Designing a minibinder against small nuclear ribonucleoprotein G

The target is small nuclear ribonucleoprotein G from Tetrapoda, one of the Sm proteins that form a ring in spliceosomal particles. The site is mostly β-sheet, with an exposed strand edge, a hydrophobic patch and several charged side chains around it.

Target sequence: MAWLPVAEKAPLFPLSRLPRFMDKKLSLKLNGGRHVQGILRGFDPFMNLVIDECVEMATSGQQNNIGMVVIRGNSIIMLEALERV

Starting binder, 94 residues: SEEEIEEGLKKFFKVLGKRLKKIKEKVEDKEEFIKGLKEAFKNLGQEVLEIPYRLKNGKKQKIKFIGPVILEDEPEEIREKMKKMYEDILKELQ

Computed backbone of the complex, before any changes:
């Protein structure tokens, strides 16, 4: 559920709910233990995402600022809004 | 429908292209940035791609692709379409 930031695995996530998250800060848990936060700037029907102003959260707790991230939908384990939508 | 999927892909790549152009305008060395993108786009099947760049203010950032952009077991038609869309972005940036 896009507006319910509980664990829901993509691509089972309804694509119709993504527009509500446009330009909102998201937290994404990805395959390989990767965790990123950033602003949703775009998506496609396969849930590929363009995330801007991205911060990568290391398992050590260290936060690494990176620029833009392009995420293939198949890599998304969970997504959650960090802002009210 | 196939038309809705095509339309959504065009919107995605338009957004991606705009964001890459915006970054290009802020980097210290535009030619180095474009070369980095070209090299990365030769490896779209890798699980993670990183394109490091330096902003004019000296800050180091990167573009990261997470998940293979092109899967080897996808139909050839889809793989070629994705390659072409990324090639078109490079043309627009140059």
């Amino acid at each position: 559920m896009a507006w319910l930031p509980v664990a829901e695995k993509a691509p089972l996530f309804p694509l119709s709910r993504l527009p509500r998250f446009m330009d909102k800060k998201l937290s994404l848990k990805l395959n390989g233990g990767r965790h990123v936060q950033g602003i949703l700037r775009g998506f496609d029907p396969f849930m590929n995402l363009v995330i801007d102003e991205c911060v990568e959260m290391a398992t050590s707790g260290q936060q690494n600022n990176i620029g833009m991230v392009v995420i293939r939908g198949n890599s998304i384990i969970m997504l959650e809004a960090l802002e009210r939508v | 429908s196939e038309e809705e999927i095509e339309e959504g892909l065009k919107k995605f790549f338009k957004v991606l292209g705009k964001r890459l152009k915006k970054i290009k305008e802020k980097v210290e060395d535009k030619e180095e940035f474009i070369k980095g993108l070209k090299e990365a786009f030769k490896n779209l099947g890798q699980e993670v791609l990183e394109i490091p760049y330096r902003l004019k203010n000296g800050k180091k950032q990167k573009i990261k692709f997470i998940g293979p952009v092109i899967l080897e077991d996808e139909p050839e038609e889809i793989r070629e379409k994705m390659k072409k869309m990324y090639e078109d972005i490079l043309k627009e940036l140059q």

All structures and binding outcomes here are computed, and none has been measured.

In the starting model, binder strand 2 pairs with the target strand running from G67 to R72. Binder helix 1 lies across target F46, V50 and M68, and the loop after strand 2 meets target R72. Each design is compared with the reference, meaning the best design so far. Substitutions always refer to the binder.

The first design, E2→K/K64→L/L71→E/E74→F, is favored by the calculation and becomes the reference. On strand 2, L64 gives up the lysine's salt bridge to target E56, but keeps the backbone pairing and packs against target V69 as well as I66. In the loop, E71 takes over the salt bridge to target R72 and hydrogen-bonds to target N74, while F74 lies against target F46 and R72. K2 makes no lasting contact. The acid and the hydrophobic group may be better placed this way, though no substitution is tested alone.

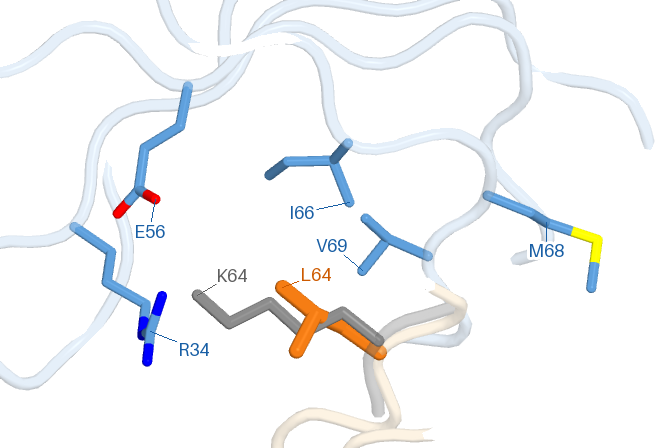
K64→L near target E56, I66, M68 and V69, with the old side chain gray, the new one orange and target residues blue. The close-ups each come from a single predicted structure, whose polar contacts are dashed; a bond that most other predictions lack is treated as absent in the text.

R19→E/K62→R/G67→D/V69→Y is expected to be a much weaker binder. R62 gains a salt bridge to target E56 and D67 gains one to target R72, but binder E71 loses its own, so the two acids may be competing. On helix 1, E19 puts a negative charge beside target D52, where arginine was attracted. Y69 loses the valine's packing on target N48. The new polar contacts apparently fail to cover these losses.

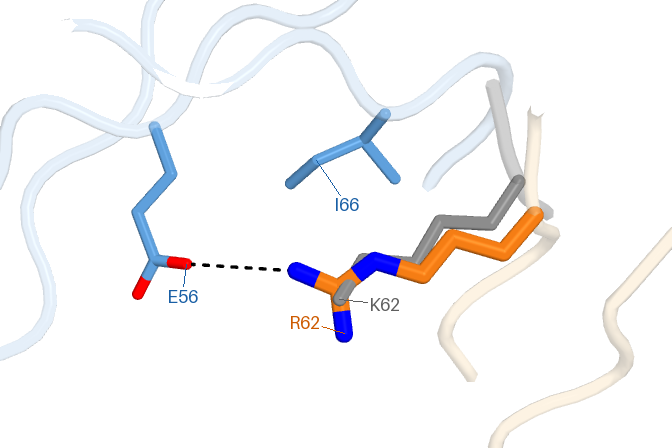
K62→R with target E56 and I66.

R19→H/F65→D is strongly disfavored by the calculation, and no reliable complex emerges. In the reference, R19 pairs with target D52 and F65 packs on target V70. Histidine is shorter and mostly neutral, while aspartate would put a charge against a hydrophobic surface, probably the more costly change.

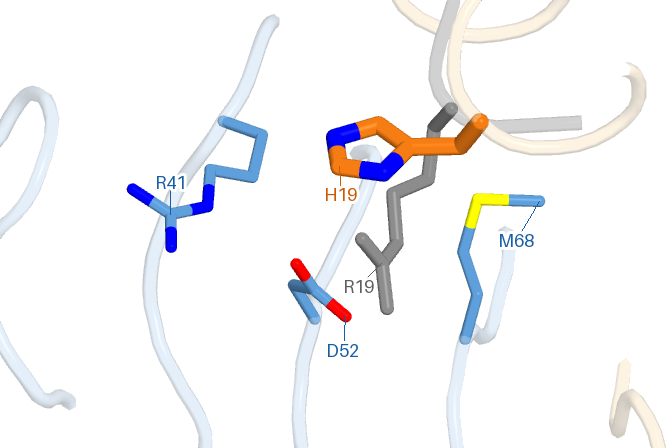
R19→H with target R41, D52 and M68.

With I5→V/K62→Q, the prediction is for a weaker binder. V5 on helix 1 still touches target F46 and adds target W3 and P45, while Q62 packs on target I66 as the lysine does. The contacts do not explain the decline.

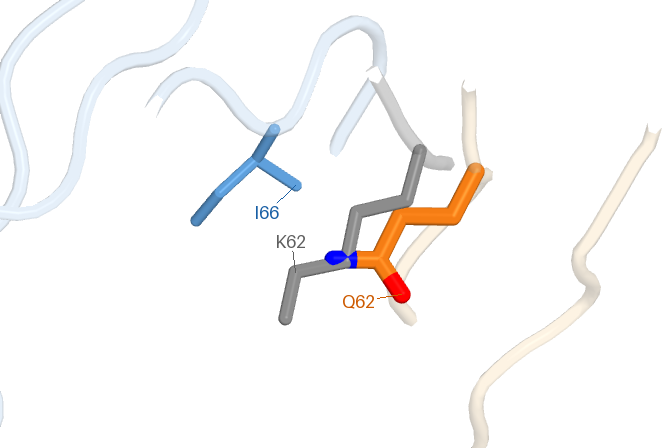
K62→Q beside target I66.

L16→Y/R19→H/Y53→D/I66→V is heavily disfavored, with no dependable binding geometry. L16 normally sits on target V50 and M68, where tyrosine may be too bulky. Valine at 66 would have less reach toward target L30 and V69. The design also replaces the arginine that pairs with target D52 and adds a charge on strand 1, close to target G67, so the blame cannot be assigned.

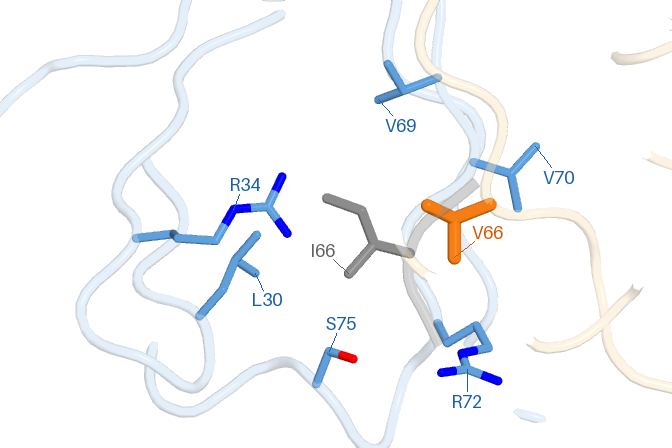
I66→V with target L30, R34, V69, V70 and R72.

I66→R/I78→A is also expected to bind far more weakly, and the model cannot place it with confidence. Binder I66 packs on target L30 and V69 while its backbone bonds to target V70 and R72. Arginine would bring positive charge into that greasy spot, near target R34 and R72. On helix 3, alanine would probably fall short of target F46, which I78 touches.

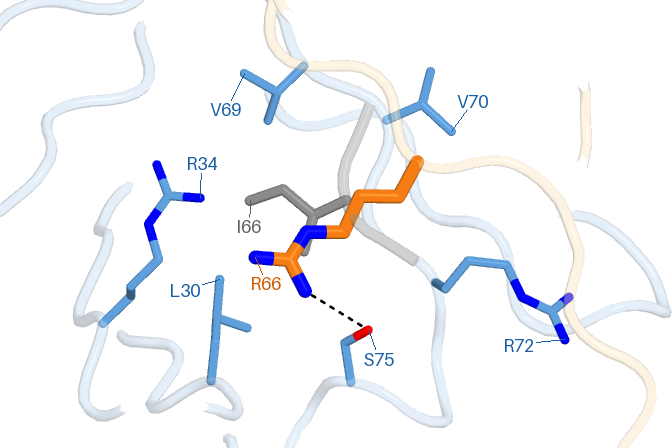
I66→R among target L30, R34, V69, V70 and R72.

K18→E/R19→E/K59→E/Q61→R leaves the calculated outcome about level, and the reference stays. E18 and E59 make no persistent contact, and R61 adds packing on target N65. E19 loses the salt bridge to target D52 but packs on target R41 and M68. That bridge therefore seems dispensable in this setting, and R19→E alone is unlikely to explain the earlier large drop.

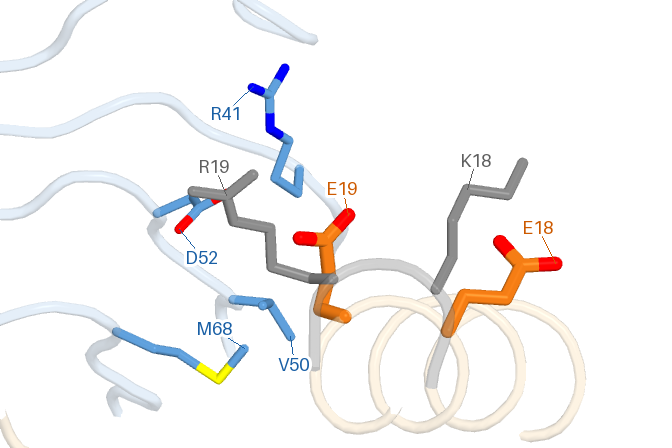
R19→E and K18→E with target R41, V50, D52 and M68.

Y53→F/I66→M/G67→Q/V69→L is disfavored by the calculation. M66 keeps the backbone pairing and target L30, but exchanges target V69 for R34 and I71. Q67 rests on target R72 and S75, L69 shifts from target N48 to V70 and I71, and F53 has no stable contact. Binder L16 also loses target M68. Larger side chains around the end of strand 2 may disturb the fit even as they find new neighbors.

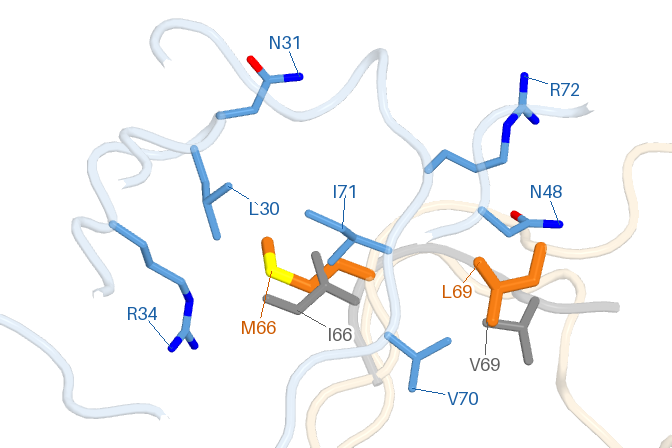
I66→M and V69→L with target L30, R34, N48, V70, I71 and R72.

For L9→Y/L16→N/K62→D/I78→D, the expectation is a much weaker binder, without a trustworthy pose. L9 and I78 both pack on target F46 in the reference, L16 covers target V50 and M68, and K62 lies on target I66. Putting polar or charged groups at all these places plausibly strips away too much hydrophobic contact.

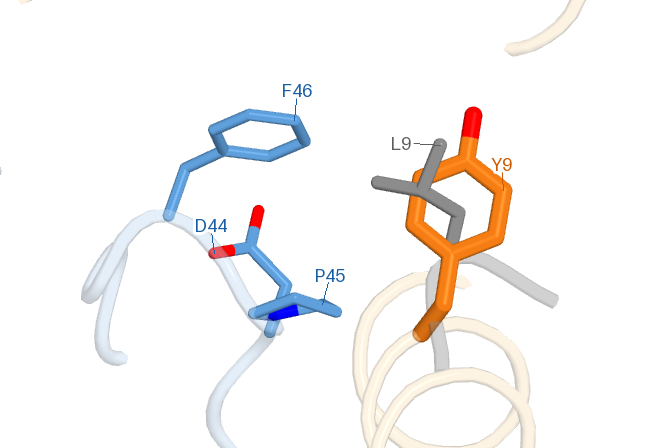
L9→Y, laid onto the reference pose, with target D44, P45 and F46.

The calculation strongly disfavors I5→L/Q61→M/F65→G/E71→M and gives no convincing complex. Glycine removes the ring that packs on target V70 and tends to destabilize a strand. Methionine cannot reproduce E71's salt bridge to target R72. The changes at 5 and 61, facing target F46 and I66, look milder, but their effects cannot be separated.

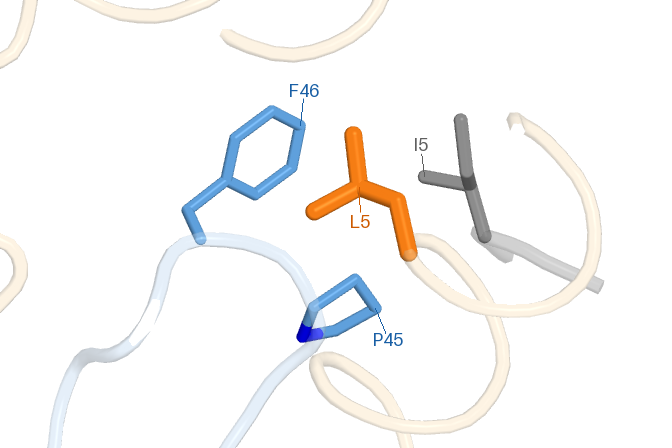
I5→L, overlaid on the reference pose, with target P45 and F46.

G8→L/I63→V/L64→F/P68→Y is expected to be far weaker, and its placement is uncertain. G8 just grazes target F43, D44 and P45, so leucine may not have room. Phenylalanine could crowd the paired strands where L64 meets target I66 and V69, and tyrosine removes the proline's constraint on the loop near target R72. V63 only trims a side chain facing target M68.

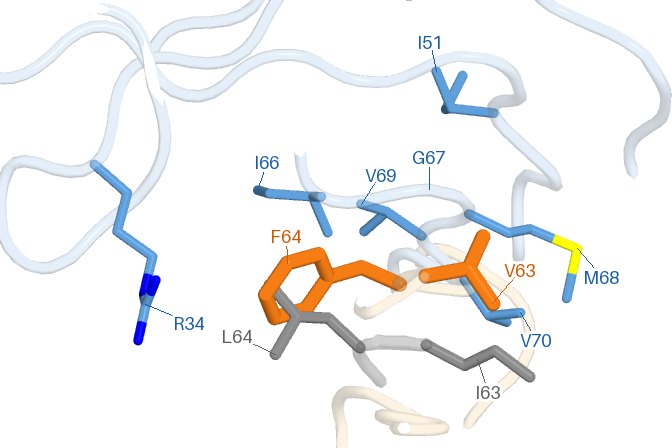
L64→F and I63→V, laid onto the reference pose, with target I66, M68, V69 and V70.

L9→H/I23→W is disfavored by the calculation. H9 retains target D44 and F46 and adds W3. Further along helix 1, W23 keeps target M68, reaches G67 and hydrogen-bonds to D52. However, binder F74 loses its contact with target F46, which may matter more than the additions.

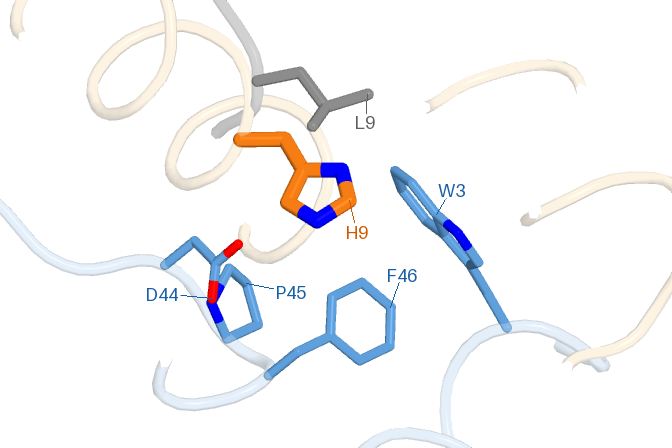
L9→H with target W3, D44, P45 and F46.

V48→E/I63→V is expected to be a stronger binder and becomes the reference. On strand 1, V48 only brushes target R34, whereas glutamate forms a salt bridge with it. V63 still packs on target M68, binder I66 picks up target I71, and binder I5 and I78 touch target W3. The new charge pair is the likeliest explanation, although it is not isolated. Valine at 63 is evidently tolerated here.

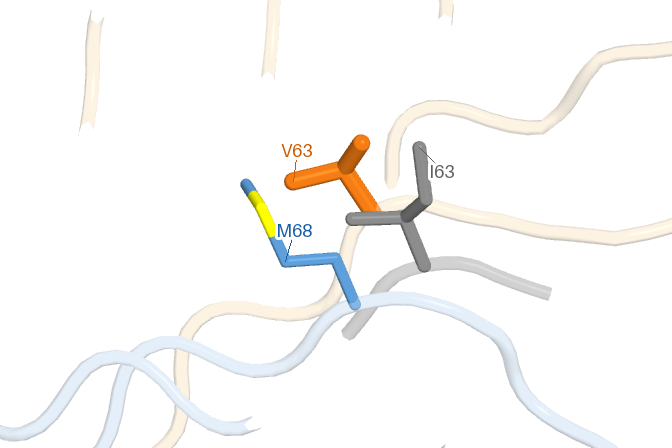
I63→V against target M68.

E6→H/R19→K/Q61→R/D73→S is favored too, and all four substitutions are carried forward. K19 keeps the salt bridge to target D52 and now packs against it, while remaining near the like charge of target R41. R61 moves from target G67 to N65 and I66, and binder V69 gains a backbone hydrogen bond to target N48. H6 and S73 have no steady partners, and the contacts with target W3 disappear. Q61→R also appears in the design that came out level, so it does not guarantee a gain.

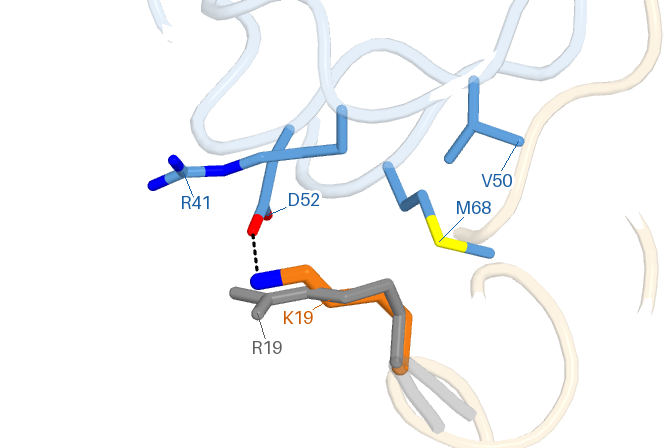
R19→K with target R41, V50, D52 and M68.

Against this reference, L16→K/V63→A/L64→Y/E71→L is strongly disfavored and yields no credible pose. Lysine would put charge onto target V50 and M68, and alanine would cover less of that methionine. Tyrosine adds bulk against target I66 and V69, while leucine cannot make E71's polar bonds to target R72 and N74. Any of these could contribute.

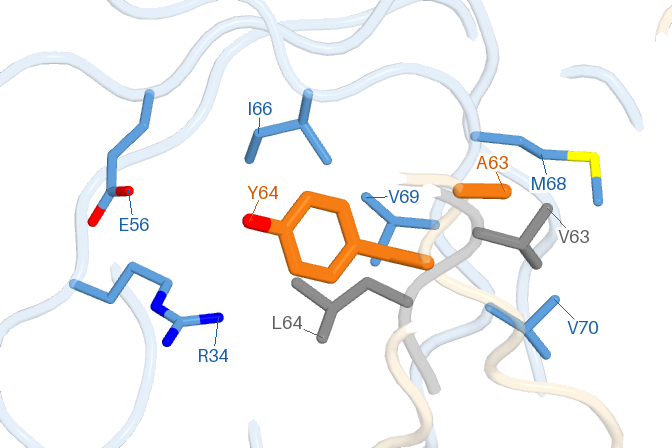
L64→Y and V63→A, overlaid on the reference pose, with target I66, M68, V69 and V70.

K19→E/F65→H/I66→V/E71→A is expected to be a far weaker binder, again without a reliable complex. H65 and V66 would offer less hydrophobic surface to target V70, L30, V69 and I71. The salt bridges to target D52 and R72 would both go. Since glutamate at 19 is tolerated in one earlier design, the strand and loop changes are the stronger suspects.

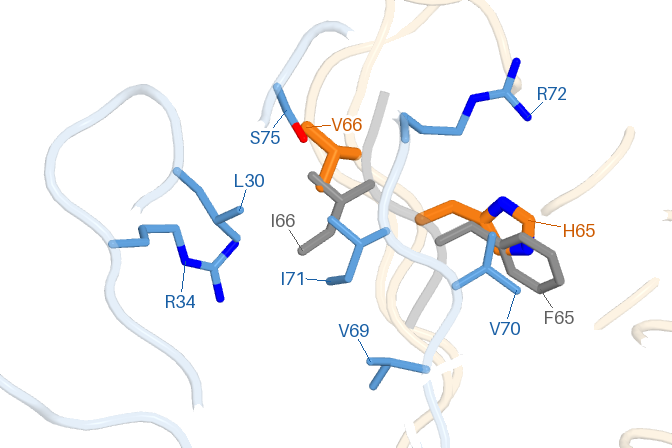
I66→V and F65→H with target L30, V69, V70, I71 and R72.

K19→Y/V63→L/G67→S/I78→V is disfavored by the calculation. Y19 trades the salt bridge to target D52 for a hydrogen bond to target R41, and S67 hydrogen-bonds to target S75. L63 and V78 keep target M68 and F46, respectively. Elsewhere, binder L9, L16 and V69 lose packing on target P45, M68 and N48, in that order, which suggests a looser fit.

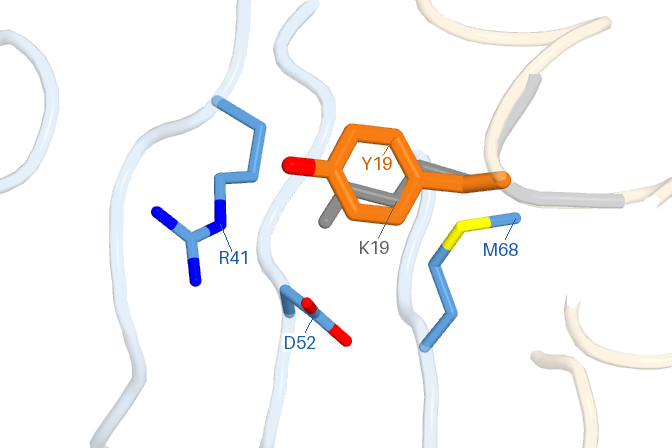
K19→Y with target R41, D52 and M68.

The best design overall is thus the one produced by E6→H/R19→K/Q61→R/D73→S, which also inherits E2→K/K64→L/L71→E/E74→F and V48→E/I63→V. It is expected to be a much stronger binder than the start, and its interface is predicted with confidence.

Final sequence: SKEEIHEGLKKFFKVLGKKLKKIKEKVEDKEEFIKGLKEAFKNLGQEELEIPYRLKNGKKRKVLFIGPVIEESFPEEIREKMKKMYEDILKELQ

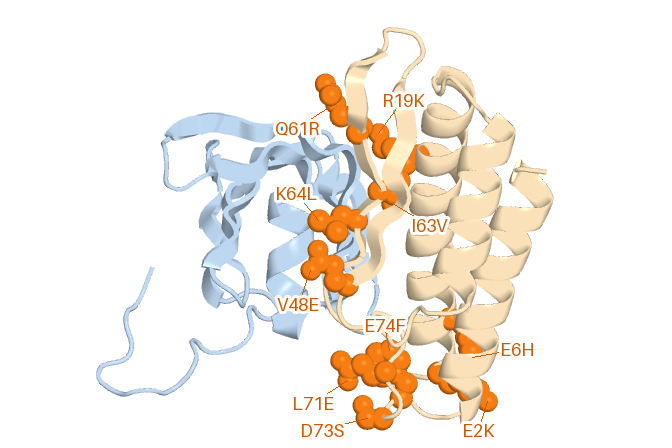
The whole final complex, with the target pale blue, the binder pale orange and side chains that differ from the start shown as orange spheres.

For this target, the predictions favor a binder strand whose K62, L64 and I66 pair through the backbone with the target edge from I66 to R72. The preferred side chains are leucine at 64, phenylalanine at 65 over target V70, and isoleucine at 66 against target L30, V69 and I71. Around this strand they favor hydrophobic cover, with binder I5, L9, F74 and I78 on target F46, and L16, L20, I23 and V63 on target M68. Binder F12 spans target F43, D44 and N48 to V50, though it is never varied.

At the rim, the favored designs use binder E48 for target R34, E71 for target R72 and N74, and K19 for target D52, with position 19 the more negotiable. The predictions argue against charge at 16, 65, 66 or 78, aromatic bulk at 16 or 64, replacing G67, and removing the acid at 71. These trends all come from combined substitutions, and several disfavored designs gain contacts, so a new contact appears worthwhile mainly when the existing packing survives.